Engineer: The target is a bacterial isochorismatase family protein, with this sequence: MTYTQEELTAVEAGHVLIAGAQTDFCVRSTLHGALVRGYDVTLVSDAHTTEDLTKWGAPLPEQVIAHANLYWDNQTAPGRTAAAVATEDIAFT

The starting design is a 72-residue minibinder: DVVEDMLKRLLEMLEDGEEEEEEESDREEEAKKVLKKILKLLKKAPDSVKKVFFFFFYDDGKLFFVIVIVID

Predicted starting complex, target first:
């Protein structure tokens, strides 16, 4: 059964950079949404942030941010890449 | 670019909306830093950018936004 593999390969033709707020809400949802749609997905590691939600049990904001970067840099999917890269280290040209 | 103008306007709104309290919110300052980095990304290699999607909204007084920059 190889025809499905060829269709998936053809769909995976794009790369996206994602940044924003809040790290564990819109940003996280968008990371997974883009990955599921077949993109290679880079989280801009220094360009997302979150409110202090510790009174509801969340970690400190800087811990949330660091954890998201660790998580995404280690995210895997067949035939796709997920990485966390700082603004200065993103290469376009 | 329309998205760049939207980002600049959102940044202006954040700067105007909090200055009346004399004391900045650390969280709003972090959001402004993120918006400035997004603007830097868009200016850094405009020829490499295929599409940009930008969405923002407020929920319970908190700003949510995401930018998706499609590159080749």
């Amino acid at each position: 059964m190889t025809y499905t593999q060829e269709e998936l390969t053809a769909v995976e033709a794009g790369h996206v950079l994602i940044a924003g707020a809040q790290t564990d809400f819109c940003v996280r949802s968008t990371l997974h949404g883009a990955l599921v749609r077949g993109y290679d997905v880079t989280l801009v590691s220094d360009a997302h942030t979150t409110e202090d939600l510790t009174k509801w049990g969340a970690p400190l904001p800087e811990q949330v941010i660091a954890h998201a970067n660790l998580y995404w840099d280690n995210q895997t999917a067949p035939g796709r890449t997920a990485a966390a890269v700082a603004t200065e280290d993103i290469a376009f040209t | 670019d329309v998205v760049e103008d939207m980002l600049k306007r959102l940044l202006e709104m954040l700067e105007d909306g909090e200055e009346e309290e004399e004391e900045e919110s650390d969280r709003e300052e972090e959001a402004k830093k993120v918006l400035k980095k997004i603007l830097k990304l868009l200016k850094k290699a405009p020829d490499s950018v295929k599409k940009v999607f930008f969405f923002f909204f407020y929920d319970d007084g908190k700003l949510f936004f995401v930018i998706v920059i499609v590159i080749d």

How does it sit?

Analyst: The binder's second strand pairs with the target's backbone from H15 to A21, while its second helix lies across target T49, D46 and T87. The following loop meets target F92. Every structure and outcome here is computed, not measured. Each candidate is compared with the template, the best design so far.

Engineer: Take K44R/S48H/V66T/I71L. Binder K44 hydrogen-bonds to target T87, S48 touches F92, V66 meets T30, and I71 contacts H15, L17 and F92. Is this candidate predicted to bind worse than the template?

Analyst: No, it is equivalent, so the template stays. Those contacts survive, and R44 adds a bond to target I90's backbone. Threonine has roughly valine's shape, which probably suits the spot beside T30.

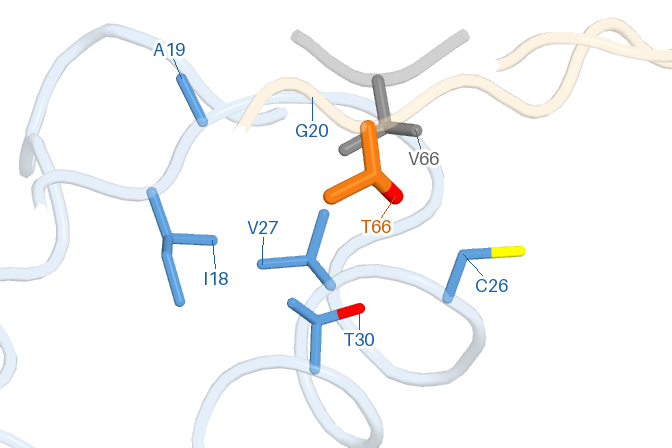
V66T near target C26 and T30, with the old side chain gray, the new one orange and target residues blue. Throughout, dashed lines are the polar contacts of just the one model drawn; some don't hold up in repeat predictions, and the text doesn't count them.

Engineer: In F57V/F64W/F65L/I67Y, binder F57 starts against target C26, F64 against Q22, F25 and C26, F65 against G20 and A21, and I67 against A19. Is affinity expected to increase?

Analyst: No; a large decrease is expected. The pose shifts, and of those side-chain contacts only the one with Q22 remains. Positions 65 and 67 keep their backbone bonds, suggesting that strand pairing also needs well-fitting side chains.

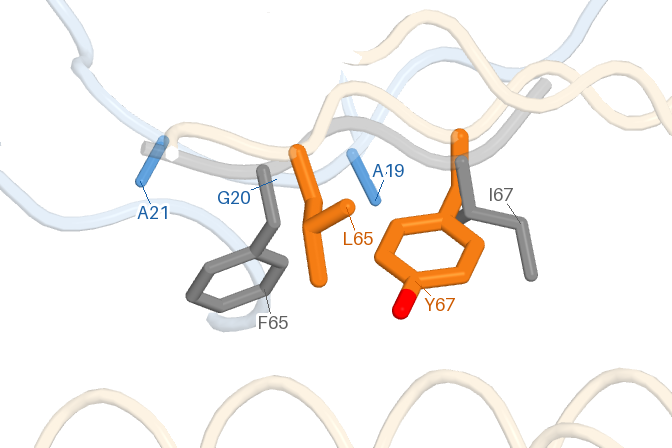
I67Y and F65L beside target A19, G20 and A21.

Engineer: Binder R27 touches target E51, K37 forms a salt bridge with D46, and A45 meets F92. If R27Y/K37A/A45P were built, would it beat the template?

Analyst: Probably not; they're predicted to be even. Y27 spreads over target A21, Q22 and T49 through E51, but the salt bridge goes, and binder positions 44 and 45 leave F92. Gains and losses may cancel.

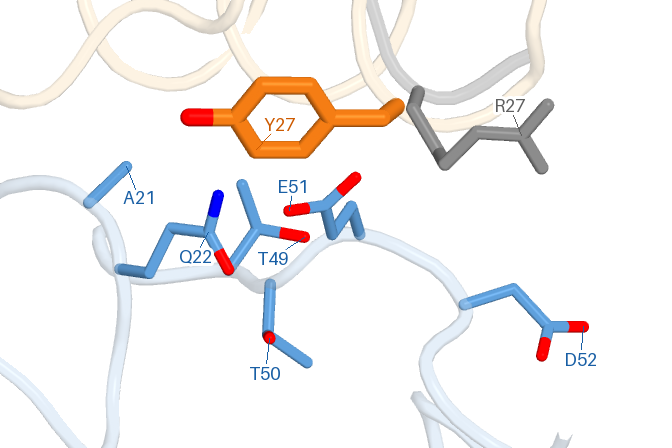
R27Y among target A21, Q22, T49, T50 and E51.

Engineer: Next is K62F/L63I/F65S. Binder K62 touches target E51, L63 has a backbone bond to Q22, and F65 covers G20 and A21. What is the predicted effect on binding?

Analyst: Decline. F62 still reaches E51, but I63 loses its bond and S65 keeps only the backbone pairing. Glycine and alanine leave room that a ring can fill, and serine is probably too small.

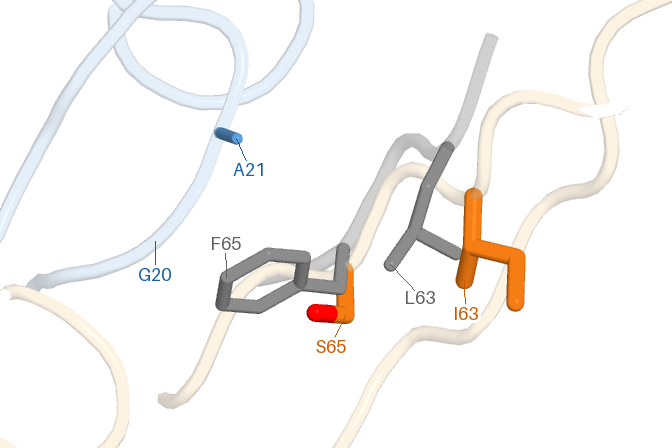
F65S and L63I near target G20 and A21.

Engineer: Consider K44I/F64L/V66N/I67M. Binder K44 bonds to target T87, F64 lies against Q22, F25 and C26, V66 against T30, and I67 against A19. Is the modelled binding worse?

Analyst: Yes, far worse. N66 gains hydrogen bonds to target C26 and T30, but I44 loses the T87 bond, L64 keeps only Q22, and M67's side chain leaves A19. The new polar contacts apparently cannot offset those losses.

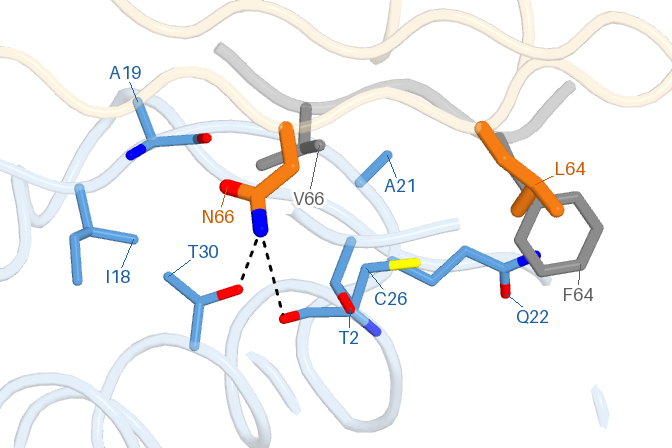
V66N and F64L near target Q22, C26 and T30.

Engineer: Binder I38 rests on target A19, L63 bonds to Q22, and V66 touches T30. Should I38L/L63Y/V66Y raise affinity?

Analyst: No; a decrease is expected. Y63 keeps the bond and Y66 adds target C26, but L38 only grazes A19, and binder V68 loses target I18. The bulky ring or the reshaped residue 38 may disturb the neighbouring fit.

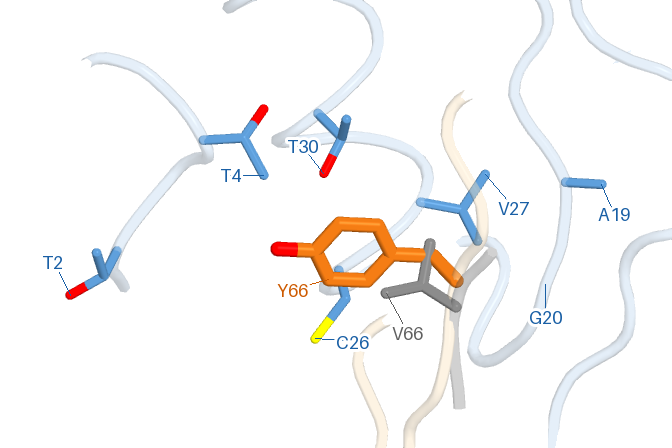
V66Y near target C26, V27 and T30.

Engineer: Now F57H/K62V/V70P/I71L. Binder F57 touches target C26, K62 meets E51, V70 meets V16, and I71 sits among H15, L17 and F92. Would it outdo the template?

Analyst: Probably not; the predictions are level. H57 lets go of C26, V62 adds Q22, P70 moves to A13, and L71 adds a backbone bond to T93. Neither the C26 contact from 57 nor valine at 70 seems essential.

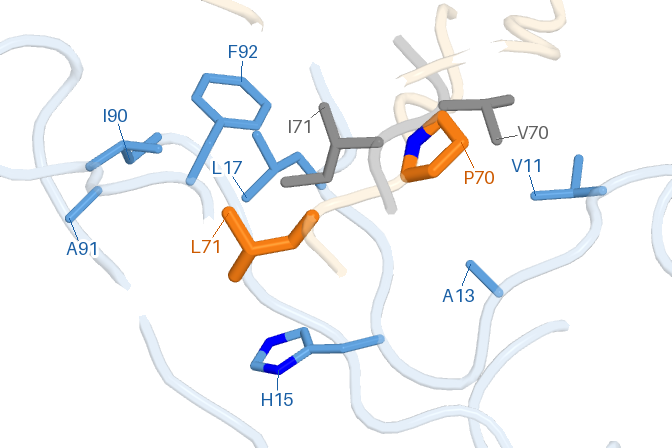
I71L and V70P near target A13, H15, L17 and F92.

Engineer: For S48H/F56H/I71L, binder S48 and I71 both touch target F92, while F56 has no lasting contact. What is the predicted change in binding?

Analyst: None. H48 also reaches target T93, H56 stays off the interface, and leucine reproduces isoleucine's contacts. A little extra contact at the target's tail seems to count for little.

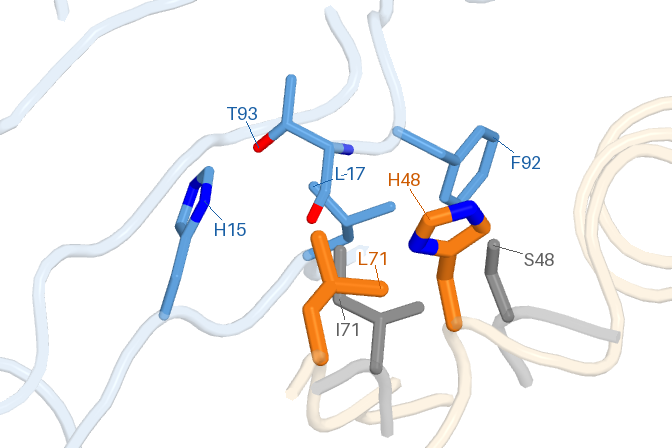
I71L and S48H beside target H15, L17, F92 and T93.

Engineer: Try K37R/K44R/F64Q/I71L. Binder K37 pairs with target D46, K44 bonds to T87, F64 covers Q22, F25 and C26, and I71 meets H15, L17 and F92. Is predicted binding weaker?

Analyst: No, it is equivalent. Both arginines keep the positive charge and add bonds to the target's backbone. Q64 gives up F25 but bonds to Q22, so a ring at 64 appears dispensable in this combination.

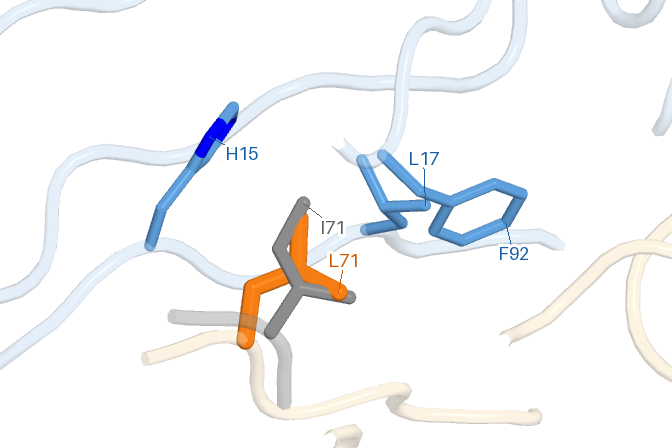
I71L beside target H15, L17 and F92.

Engineer: With R27Y/S48L/F64N/I69L, the old binder residues touch target E51, F92, the Q22 patch and L17, respectively. Is an affinity gain expected?

Analyst: No; no change is expected. Y27 again makes broad contact, and L48 and L69 keep their partners. N64 only skims the target, and binder F57, K62 and L63 lose contacts, perhaps offsetting the tyrosine.

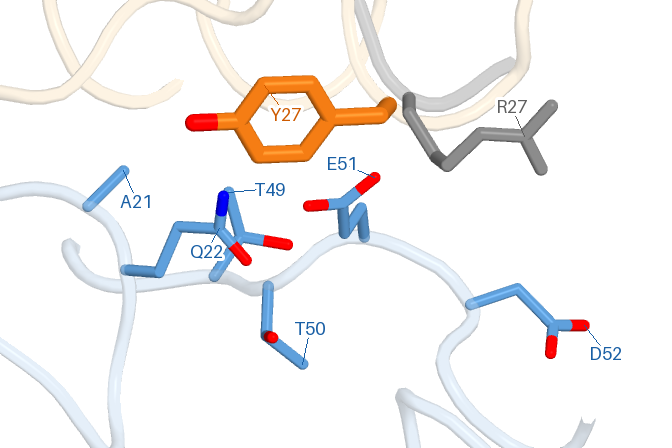
R27Y beside target A21, Q22 and T49 through D52.

Engineer: Binder R27 lies by target E51, K44 holds T87 and F92, and L63 bonds to Q22. Would R27D/K44H/L63F bind better than the template?

Analyst: Probably not; it is predicted to fall short. D27 puts a negative charge beside target E51, which likely repels it. H44 and F63 also lose their contacts, so charge may be only part of the cause.

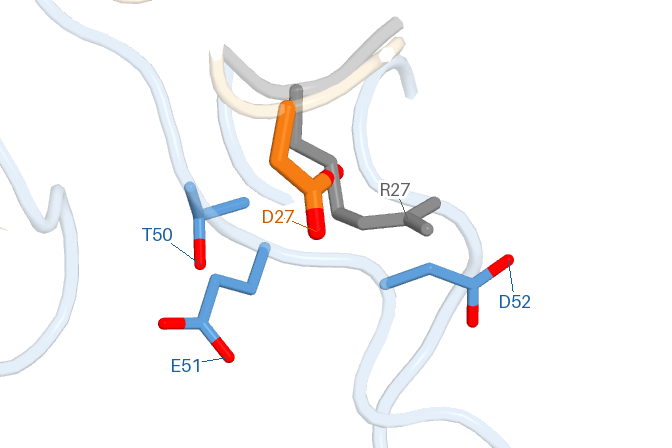
R27D near target T50, E51 and D52.

Engineer: Then K37A/S48N/L63M/I69V. Binder K37 pairs with target D46, S48 touches F92, L63 bonds to Q22, and I69 rests on L17. A verdict on the modelled effect?

Analyst: Decline. N48 gains a bond to target T93 and M63 keeps Q22, but the salt bridge goes, the shorter V69 loses side-chain contact with L17, and binder I67 slips off A19. An earlier candidate with K37A holds level, so the thinner strand contacts may matter here.

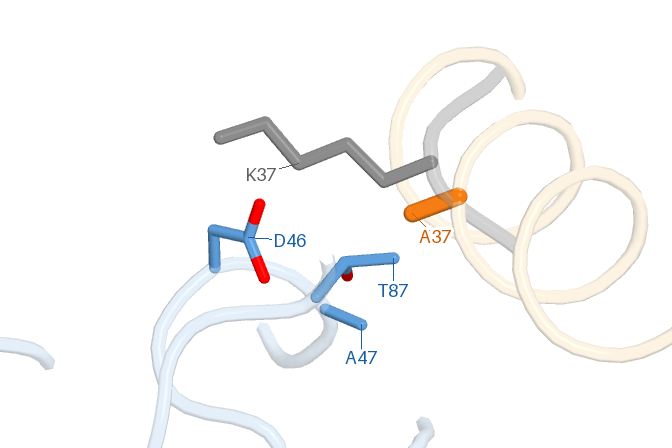
K37A near target D46, A47 and T87.

Engineer: In R27Y/A45M/S48E/V68I, binder R27 starts on target E51, A45 and S48 on F92, and V68 on V16 and I18. Is this candidate computed to bind worse?

Analyst: No, it is better, and it becomes the template. Y27 makes its broad contact, binder M45 and P46 meet target F92 as E48 leaves it, and I68 trades I18 for T30. Earlier Y27 candidates only tie, so the gain may come from keeping the tyrosine without weakening other patches, or from the larger nonpolar residues.

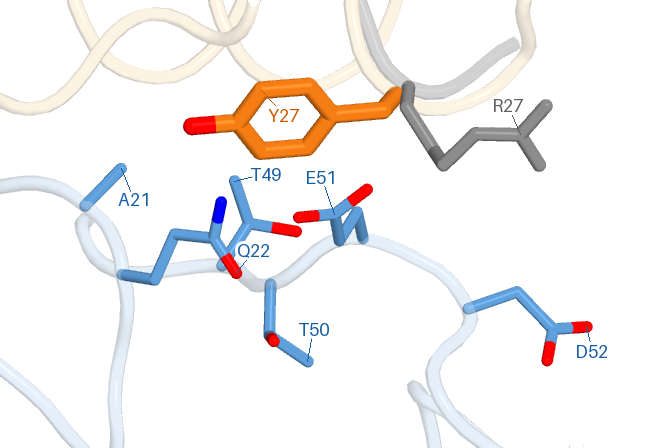
R27Y with target A21, Q22, T49, T50 and E51.

Engineer: On that template, take A31V/K37W/K44E/L63K. Binder A31 grazes target T49, K37 pairs with D46, K44 bonds to T87 and I90 and touches F92, and L63 brushes Q22. Should affinity rise?

Analyst: No; a large decrease is expected. V31 remains marginal, W37 trades D46 for A47, and E44 and K63 have no lasting contact. Binder K62 gains a salt bridge to target E51, but removing positive charges from an acidic residue and from backbone carbonyls probably costs more.

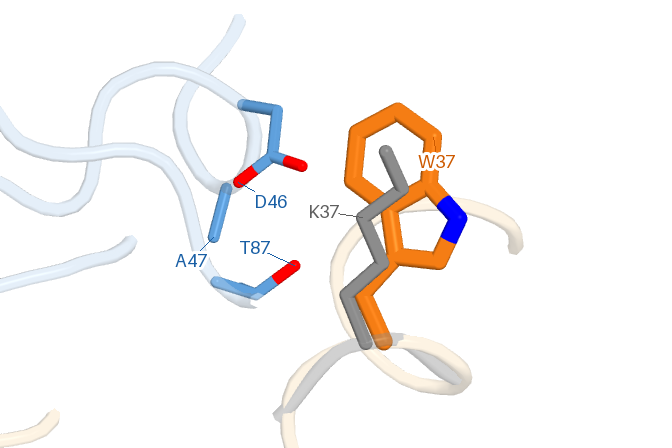
K37W near target D46, A47 and T87.

Engineer: Binder V2 is off the interface, K37 pairs with target D46, and I71 contacts H15, L17 and F92. If built, would V2P/K37R/I71L beat the template?

Analyst: Most likely, yes, by the predictions, and all three substitutions carry forward. R37 touches D46 and bonds to its backbone, though without the salt bridge. L71 keeps the same partners and P2 has none. K37R and I71L appear together in an earlier tie, so the contacts don't clearly explain this gain.

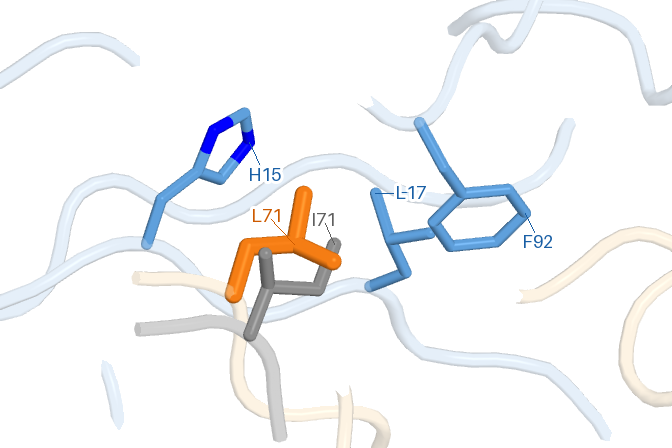
I71L with target H15, L17 and F92.

Engineer: Now E30H/K44D/F65V/L71F. Binder E30 touches target T49, K44 holds I90 and F92, F65 covers G20 and A21, and L71 meets H15, L17 and F92. The predicted consequence?

Analyst: Decline. H30 and F71 keep their partners, but D44 loses the I90 bond and V65's side chain no longer reaches A21. Aspartate cannot donate lysine's hydrogen bond, and valine covers less than a ring, so either could contribute.

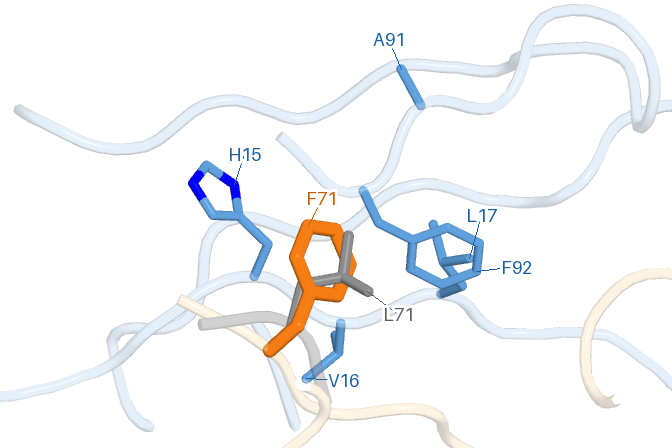
L71F near target H15, L17 and F92.

Engineer: Which design comes out best overall?

Analyst: The one carrying V2P/R27Y/K37R/A45M/S48E/V68I/I71L, which has a confidently modelled interface and is predicted to bind better than the start: DPVEDMLKRLLEMLEDGEEEEEEESDYEEEAKKVLKRILKLLKKMPDEVKKVFFFFFYDDGKLFFVIIIVLD

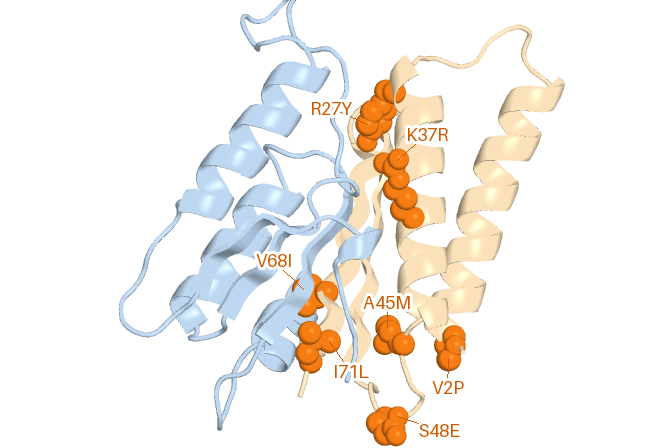
The final complex, with the target pale blue, the binder pale orange and side chains that differ from the start as orange spheres.

Engineer: So what does this target want from a binder?

Analyst: The predictions favor a strand paired with target H15 through A21, with phenylalanine at binder 65 over G20 and A21, isoleucine at 67 against A19, and isoleucine or leucine at 69 and 71 against L17. At 66 they favor a compact, branched side chain.

Along the helix and loop, they favor tyrosine at binder 27 by target T49 through E51, nonpolar residues at 34, 38, 41 and 45, and lysine or arginine at 37 and 44, facing target D46 and the backbone around T87 and I90. Binder positions 48, 57 and 64 look more tolerant.

They disfavor acidic residues at binder 27 or 44 and replacements at 65 or 67. Every candidate replacing L63 also falls short, though its bond to target Q22 is dispensable. Since substitutions always come in groups, these preferences are inferences from patterns across candidates.